Biochemist: A phenylalanine in a loop stands out on our target, proteinase inhibitor I78 from Pseudogymnoascus. The binder is an antibody Fv.

The target sequence: MPLVAPQISGDVVPQTQDWTNRLMGKTIGDENSVTTFAMSDLPENTRIIPEGQPAALDFQENRLNVHLGKDGTVRQVTQG

The starting design: VH: QVQLVQSGAEVKKPGSSVKVSCKASGGSFSNYAMHWVRQAPGQGLEWMGIIGIYFDETYYNQRFKGRVTITADESTSTAYMELSSLRSEDTAVYYCARILDVSRPTDGLAVWGQGTLVTVSS VL: DIVMTQTPLSLSVTPGQPASISCRSSQSVLELKHGSLLHWYLQKPGQSPQLLIYEASNRASGVPDRFSGSGSGTDFTLKISRVEAEDVGVYYCMQSYLLPYTFGQGTKLEIK

Folding the sequences together gives this model.
């Protein structure tokens, strides 16, 4: 279960939703394209999780978890 | 700096169970997974399983499926590993281990308990 | 499960000479963001394992710079530029790319 960071007043953008919008359906690779998200543009504290592997075995408040399908495309994004 | 202190050595009969404790001090407990690793005499290291304490989730090496139970008690900062239906080949030193509190995201197990010898004999 | 194969299984080295230990994984342990999730440990006689190298090439805190790690994907090497008496023990590689985590068989280093 992703941990939602505390929201600050003003315009609120859920961190997980923003990353989901940017990553879903893409592969992770060397450069940005219509089908690929560049690895270098991911936050430093990011974990790439292959299909079938558990994601919730530890908690790191600022970590982005990028869950891949068998074909290497992003299927889910969580934080924690 | 987090430290892990394990319970003392045990001598057990075949068919019984053992429960080894691992107390964490000097750092945070609940945000970090606890791993269990064993080493039979003269042999290499064998990863047994993990508990993700924050989400209370476990994953066990299938070699031990049905015999290993890993739990944690946040109020005492203590993790436990219980191995049931003991056999002579379960004679080993059992370690708890985890990552450092302040490490970058890495899976390197930097903190280890002192080990608990469990001897299974008739 | 990912099988980790170490070579050699034992190694006898004159003090001051270099040593090299190989670890090969049965499949890639390369994680796209952080590199190869391959770690090296030393277990000195009578002690718990201690982390030497994490993510193939990064020295853990307090580890002397004579230890270095290299490699990517499936082939990894731990090097000791000048072996000292305190380096005696068994060296293990471990992958953390997939559960269950798995260790190599170990490489025993002795001083001759």
């Amino acid at each position: 279960m992703p941990l939602v960071a505390p929201q600050i007043s003003g315009d609120v953008v859920p961190q997980t939703q923003d990353w989901t919008n940017r990553l879903m359906g893409k592969t992770i690779g060397d450069e940005n394209s219509v089908t690929t998200f560049a690895m270098s543009d991911l936050p430093e504290n990011t974990r790439i999780i292959p299909e079938g592997q558990p994601a919730a075995l530890d908690f790191q408040e600022n970590r982005l978890n990028v869950h891949l399908g068998k074909d290497g495309t992003v299927r889910q994004v969580t934080q924690g | 700096q987090v430290q892990l202190v394990q319970s003392g050595a045990e001598v057990k009969k075949p068919g019984s169970s053992v429960k080894v404790s691992c107390k964490a001090s000097g750092g945070s407990f609940s945000n970090y997974a606890m791993h269990w690793v064993r080493q039979a005499p003269g042999q290499g290291l064998e990863w047994m399983g993990i508990i993700g304490i924050y989400f209370d989730e476990t994953y066990y090496n299938q070699r031990f499926k049905g015999r290993v139970t890993i739990t944690a008690d946040e109020s005492t900062s203590t993790a436990y590993m219980e191995l049931s239906s003991l056999r002579s080949e379960d004679t080993a030193v059992y370690y708890c281990a985890r990552i450092l509190d302040v490490s970058r995201p890495t899976d390197g197990l930097a903190v280890w308990g002192q080990g608990t010898l469990v001897t299974v004999s008739s | 499960d990912i099988v980790m194969t170490q070579t050699p299984l034992s190694l006898s080295v004159t003090p001051g000479q270099p040593a090299s230990i190989s670890c090969r994984s049965s499949q890639s342990v390369l994680e796209l963001k952080h590199g190869s999730l391959l770690h090296w440990y030393l277990q000195k006689p009578g002690q718990s394992p201690q982390l030497l190298i994490y993510e193939a090439s990064n020295r853990a805190s307090g580890v002397p710079d004579r230890f270095s790690g290299s490699g990517s994907g499936t082939d990894f090497t731990l090097k000791i530029s000048r072996v000292e008496a305190e380096d005696v023990g068994v060296y293990y590689c471990m992958q953390s790319y997939l559960l269950p985590y798995t260790f190599g068989q170990g490489t025993k280093l002795e001083i001759k």

Structural biologist: Every structure and outcome here is computed, with no binding measurements behind it. H: and L: mark the binder's heavy and light chains, target residues have no prefix, and numbering runs sequentially along each chain.

Biochemist: Is L:L99V a neutral change as far as binding goes?

Structural biologist: Yes, it's predicted to be neutral. This CDR-L3 side chain shortens, but neither version docks convincingly. The start remains our working design, the one to beat.

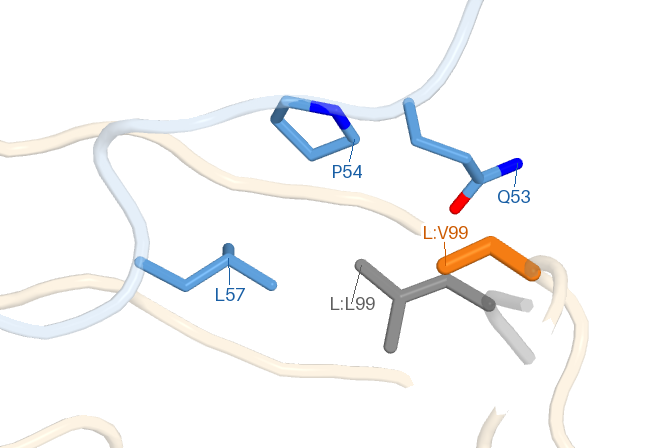
L:L99V near Q53, P54 and L57, with the old side chain gray, the new one orange and target residues blue. In every panel, a dashed line is a polar contact in that particular model; only those that persist from model to model count as bonds in the text.

Biochemist: Does H:N31F+H:I51V+H:G52F improve binding, or is it a liability?

Structural biologist: It's a predicted liability, so we drop it. CDR-H1 and CDR-H2 each gain a ring, but without a reliable pose, contacts can't explain the decline.

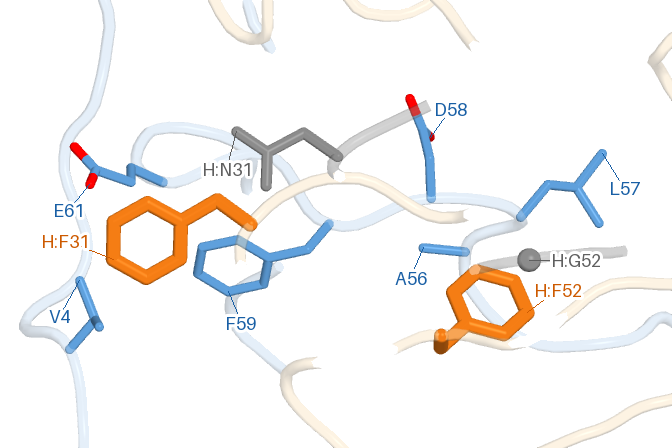
H:N31F and H:G52F near A56, L57, D58 and F59.

Biochemist: Is binding better after H:Y54F+H:F55Y+L:H34Q, or not?

Structural biologist: Far better in the prediction, and this becomes the working design. A credible pose appears: in CDR-H2, H:F54 rests against F59 and H:Y55 against L57 and F59, while L:Q34 in CDR-L1 grazes T46 and R47. Aromatic rings plausibly suit that hydrophobic target loop, though no single replacement can take the credit.

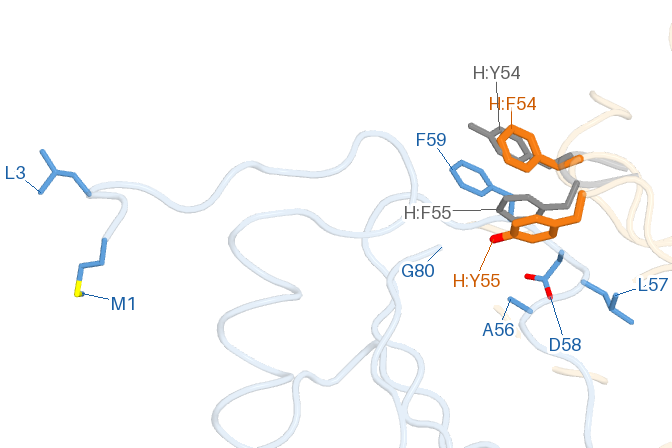
H:F55Y and H:Y54F near A56, L57, D58 and F59.

Biochemist: Does H:I53W reduce the binder's affinity for the target?

Structural biologist: Yes, predicted affinity falls sharply. H:I53 has no consistent target contact, yet tryptophan there leaves no dependable pose. Its bulk may disturb CDR-H2 itself, so isoleucine stays.

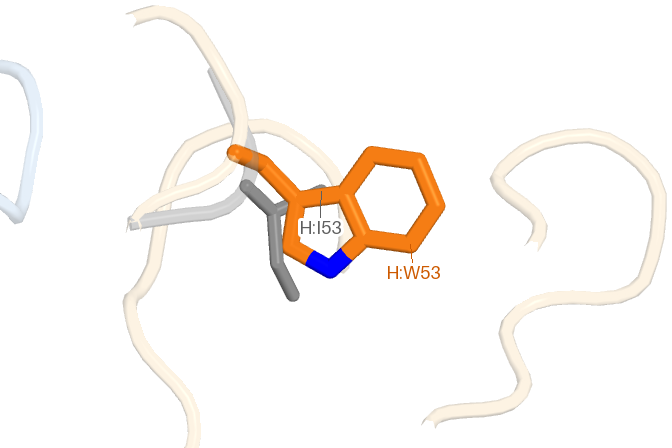
H:I53W laid onto the earlier pose, with no target residue close enough to draw.

Biochemist: Is H:P105E an improvement or a regression over the working design?

Structural biologist: A predicted improvement, and we keep it. The CDR-H3 proline lies against Q60, whereas glutamate finds no lasting partner, so the contacts don't explain the gain.

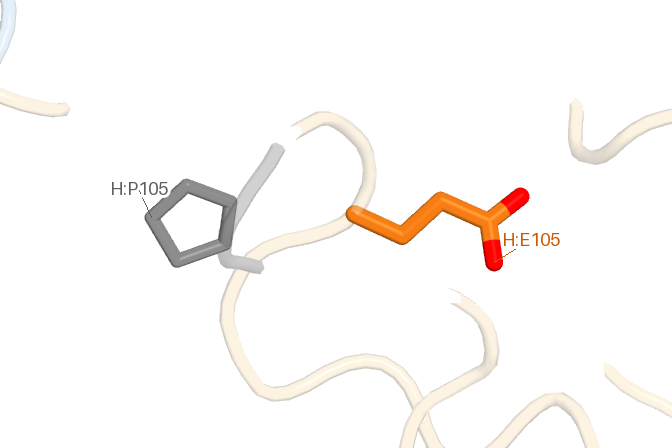
H:P105E, with the old binder laid onto the new pose and no target residue close enough to draw.

Biochemist: Would you estimate that H:N31L+H:F54Y+L:S96D+L:L98I improves, impairs or maintains binding?

Structural biologist: It likely improves it, by the prediction, and all four replacements carry forward. H:L31 keeps the asparagine's backbone hydrogen bond and packing with F59, and H:Y54 still meets that ring. In CDR-L3, L:D96 gives up a faint touch on R47, and L:I98 holds Q53 but leaves P50. H:Y55 also leaves F59, and H:D107 loses its salt bridge to R47, so the benefit isn't evident from the contacts.

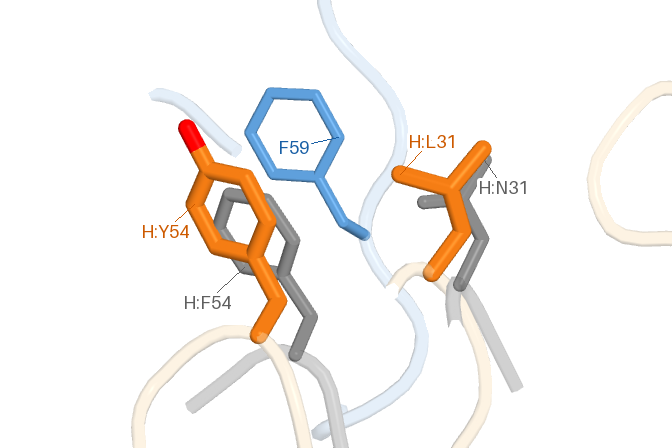
H:N31L and H:F54Y beside F59.

Biochemist: Is H:Y55F+H:I99R+L:E31L+L:I98Q neutral for binding?

Structural biologist: No, it's predicted to be very detrimental. In the working design, H:Y55 meets L57, H:I99 meets D58 and L:I98 meets Q53, while L:E31 lies along R47 and I48 and hydrogen-bonds to the I48 backbone. The variant has no trustworthy pose. Leucine's side chain can't make that bond, which is one possible cause.

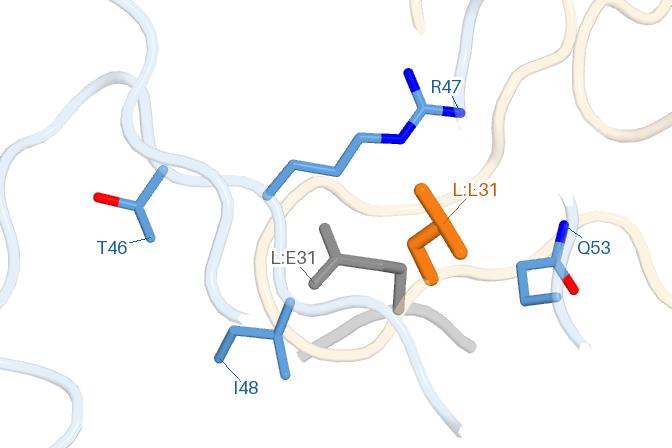
L:E31L near T46, R47, I48 and Q53.

Biochemist: Does H:Y32H+L:Q34H+L:I98L help binding, or is it a liability?

Structural biologist: A serious liability, as modelled. L:H34 still leans on R47 but lacks glutamine's hydrogen bond to it. H:H32 skims L57 and D58 as the tyrosine does, and L:L98 regains P50. Elsewhere, H:A33 loses its backbone bond to D58, H:I99 leaves D58 and H:Y55 leaves L57. The glutamine may matter, since it also arrives with the earlier large gain, but neither step isolates it.

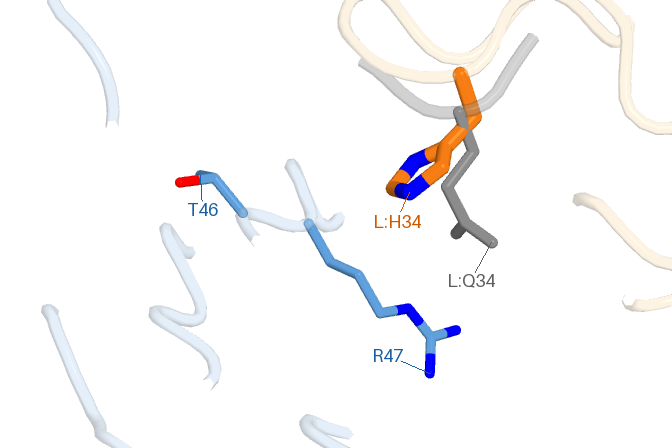
L:Q34H beside T46 and R47.

Biochemist: Is binding better after H:Y32M+L:L32I+L:I98Q?

Structural biologist: No, it's computed to be much worse. L:I32 adds M39 to the leucine's contact with I48, H:M32 stays marginal, and L:Q98 only brushes Q53. H:Y55 and H:E57 pick up A56, but H:Y55 leaves L57, and H:A33 and H:I99 again let go of D58. I infer that the new contacts can't make up for a looser hold on that loop.

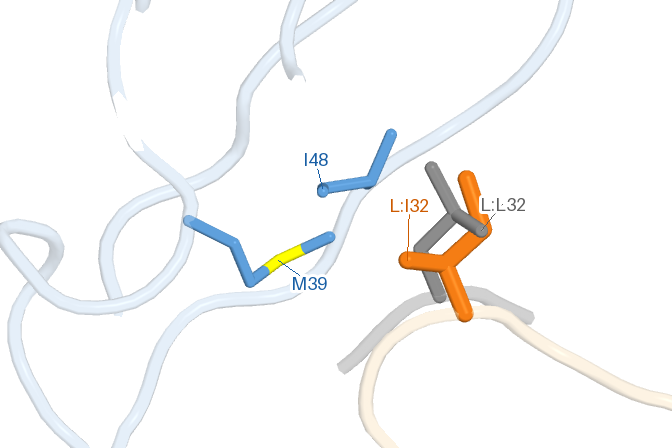
L:L32I beside M39 and I48.

Biochemist: Does H:Y54R+H:Y59R+L:E31F+L:L32F reduce affinity?

Structural biologist: Yes, expected affinity drops steeply, and the pose becomes uncertain. Arginines displace tyrosines that cover F59, P54 and L57, while phenylalanines displace the CDR-L1 pair on I48. Charge beside P54 and L57, crowding at I48 or the loss of glutamate's hydrogen bond could each contribute.

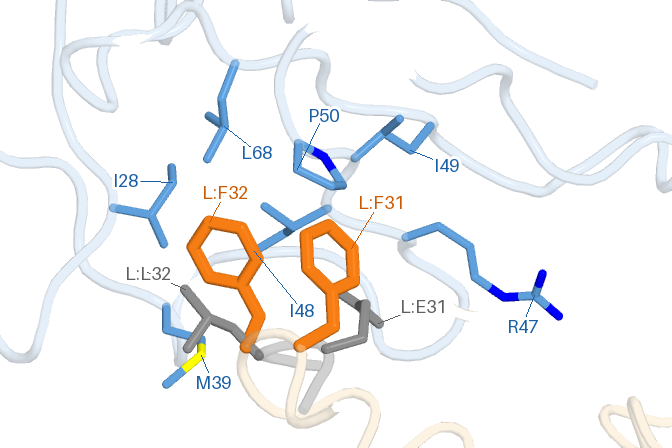
L:E31F and L:L32F laid onto the earlier pose, near M39, R47, I48 and P50.

Biochemist: Is H:G52L+H:Y55F+H:V102Y+L:I98H an improvement or a regression?

Structural biologist: A large predicted regression, with no convincing placement. In the working design, H:G52 just reaches L57, and H:V102 sits against D58 with its backbone bonded to Q60. Bigger side chains may not fit there, although the replacements at H:Y55, on L57, and L:I98, on Q53, cloud that reading.

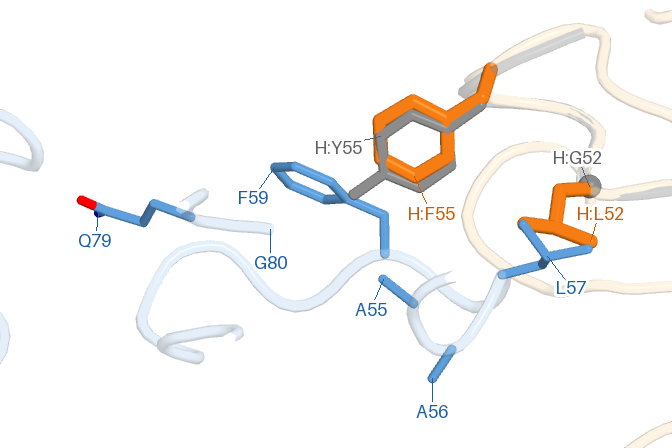
H:Y55F and H:G52L laid onto the earlier pose, near A56, L57 and F59.

Biochemist: What's your estimate for H:L31N+H:G52S+H:E105P+L:I98Q: does it improve, impair or maintain binding?

Structural biologist: It likely impairs it badly, the prediction says. H:S52 gains packing and a hydrogen bond to the L57 backbone, and H:N31 holds F59. But L:Q98 loses Q53, H:Y55 trades L57 for A56, L:E31 leaves R47 and L:K33 leaves M39. H:P105, now grazing N45, also undoes a favorable replacement. A new hydrogen bond needn't mean a better interface.

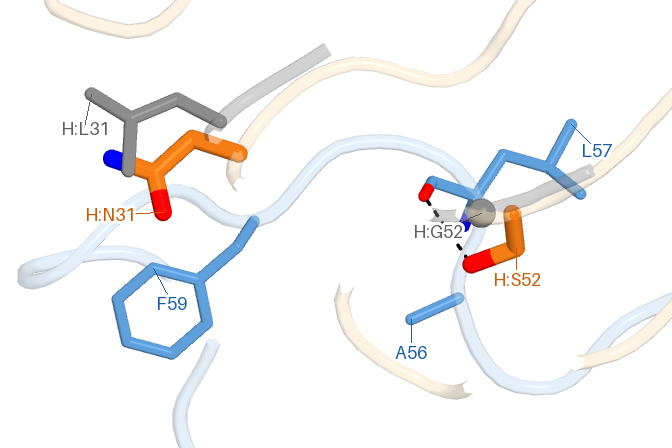
H:L31N and H:G52S near A56, L57 and F59.

Biochemist: Is H:A33N+H:R104M+L:E31L a neutral change?

Structural biologist: No, it's strongly detrimental to modelled binding, and no clear pose survives. H:A33 nestles against L57 with its backbone bonded to D58, so asparagine may crowd that spot. H:R104 only skims Q60, while L:E31L again removes the side chain that bonds to I48. Their shares can't be separated.

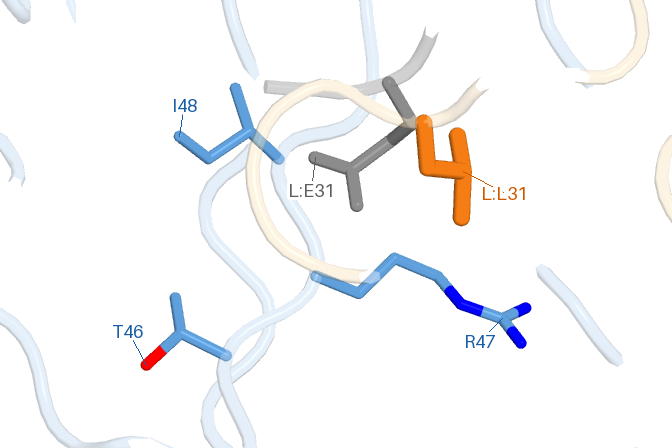
L:E31L beside T46, R47 and I48.

Biochemist: Does H:L31F+H:I99T+H:D107N+L:E31P improve binding, or is it a liability?

Structural biologist: It's a major predicted liability, and the pose moves. H:F31 keeps the F59 contacts, but H:T99 loses D58, H:N107 loses a slight touch on R47, and L:P31 loses R47 and I48. The bonds from H:A33 to D58 and L:Q34 to R47 go too, as H:Y55 and H:E57 reach A56. Proline may reshape CDR-L1, among other possible causes.

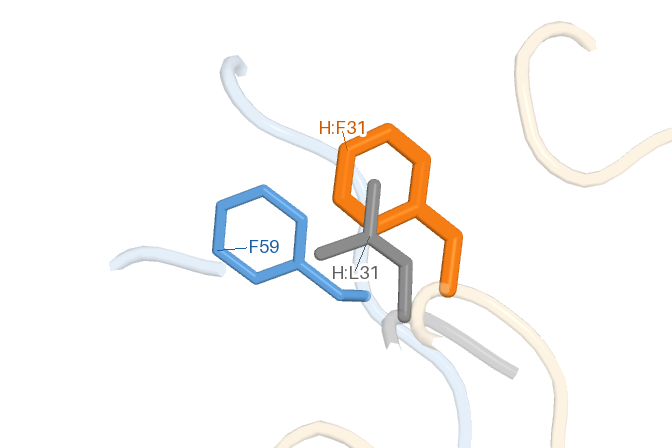
H:L31F beside F59.

Biochemist: Is binding better after H:R104Q, or not?

Structural biologist: Not better; it's predicted to be about the same, so arginine stays. Either side chain merely brushes Q60, and H:Y55 regains F59 without clear benefit. The charge at this CDR-H3 position seems dispensable.

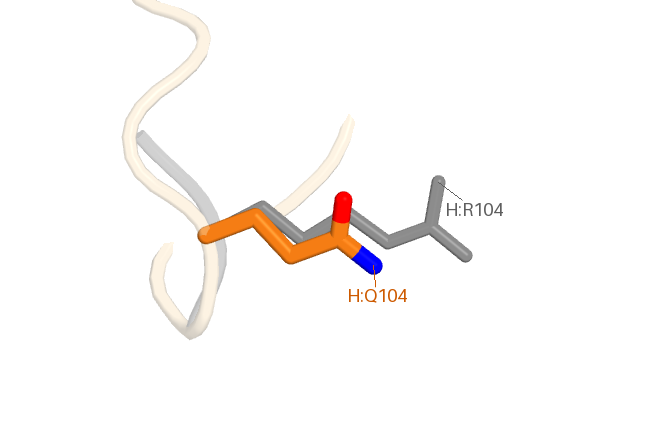
H:R104Q, with no target residue close enough to draw.

Biochemist: Does H:L31N alone reduce affinity?

Structural biologist: No, computed affinity seems steady, and leucine stays. Both residues lie against F59 and bond to it backbone to backbone, which probably explains the tolerance. Meanwhile H:Y55 swaps L57 for F59, L:L32 reaches I28 and L:I98 reaches P50, with little net effect.

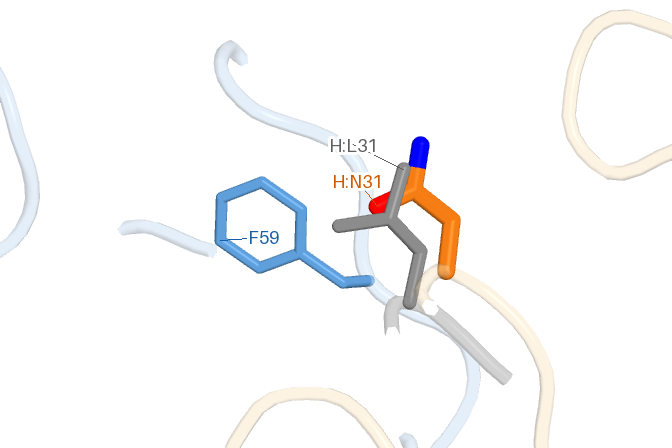
H:L31N beside F59.

Biochemist: Is H:Y54R an improvement or a regression over the working design?

Structural biologist: Neither; it's predicted to perform on par, so we keep tyrosine. Arginine also rests on F59, perhaps because its long chain and flat end can stand in for a ring, and H:Y55 again moves from L57 to F59. This replacement alone therefore doesn't account for the steep drop in the earlier step containing it.

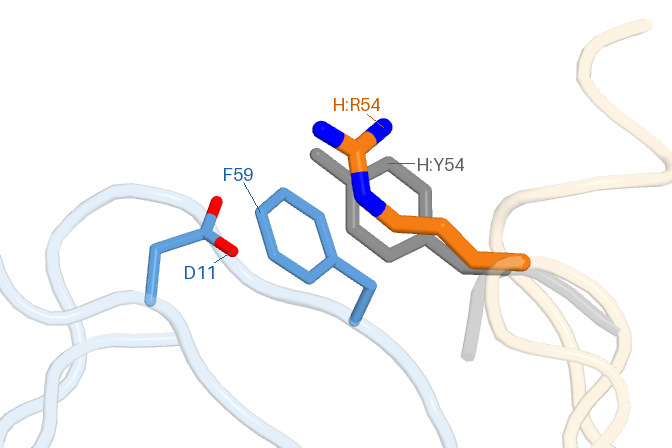
H:Y54R near D11 and F59, with the old binder laid onto the new pose.

Biochemist: Would you expect H:I50Y+H:Y55W+H:V102M+L:E31W to improve, impair or maintain binding?

Structural biologist: It's expected to impair it severely, leaving no reliable pose. Each replacement enlarges an interface residue: H:I50 and H:Y55 on L57, H:V102 on D58, and L:E31 on R47 and I48. Overcrowding is a reasonable inference, though no one position can be blamed.

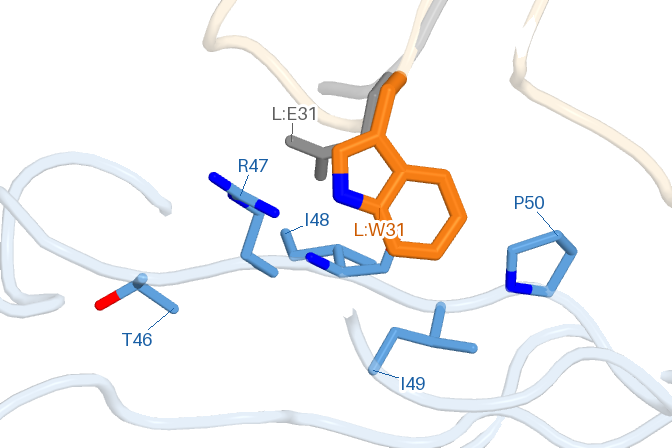
L:E31W laid onto the earlier pose, near T46, R47, I48 and P50.

Biochemist: Which design comes out best overall?

Structural biologist: The one carrying H:N31L+H:F55Y+H:P105E+L:H34Q+L:S96D+L:L98I, with H:Y54 back as it starts. Its predicted binding is far better than the starting design's, with moderate confidence in the interface.

Its sequence: VH: QVQLVQSGAEVKKPGSSVKVSCKASGGSFSLYAMHWVRQAPGQGLEWMGIIGIYYDETYYNQRFKGRVTITADESTSTAYMELSSLRSEDTAVYYCARILDVSRETDGLAVWGQGTLVTVSS VL: DIVMTQTPLSLSVTPGQPASISCRSSQSVLELKQGSLLHWYLQKPGQSPQLLIYEASNRASGVPDRFSGSGSGTDFTLKISRVEAEDVGVYYCMQDYILPYTFGQGTKLEIK

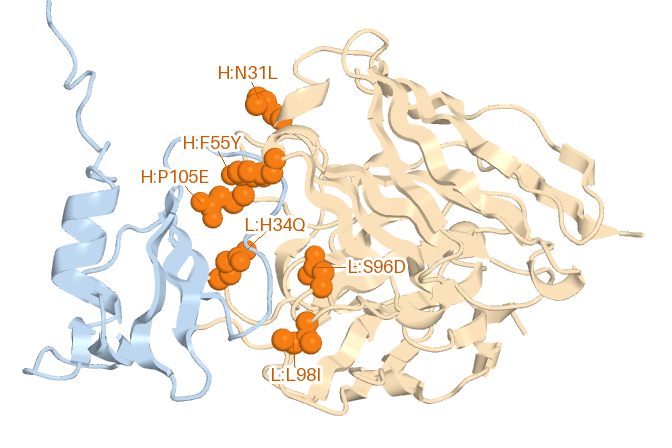
The whole final complex, with the target pale blue, the binder pale orange and side chains that differ from the start as orange spheres.

Biochemist: So what does this target want from a binder?

Structural biologist: The predictions favor a close fit along the target loop from Q53 to Q60. Small H:A33, aliphatic H:I50 and aromatic H:Y55 and H:Y59 surround L57. Branched H:I99 and H:V102 meet D58, with backbone bonds from H:A33 to D58 and H:V102 to Q60. F59 is less demanding: H:L31 can be asparagine and H:Y54 can be arginine.

On the light chain, they favor polar partners for the target strand, L:E31 for the I48 backbone and L:Q34 for R47, with hydrophobic L:L32 on I48. The long side chain of L:K33 spans M39, L42, T46 and I48 and bonds to the P43 backbone. L:Y97, L:I98 and L:L99 supply largely nonpolar cover for P50, Q53 and P54.

Away from direct contact, they prefer H:E105 to proline and disfavor tryptophan in place of H:I53. They also discourage replacing L:E31, enlarging H:G52, making L:I98 polar or loosening the hold on D58, although those warnings all come from combined replacements.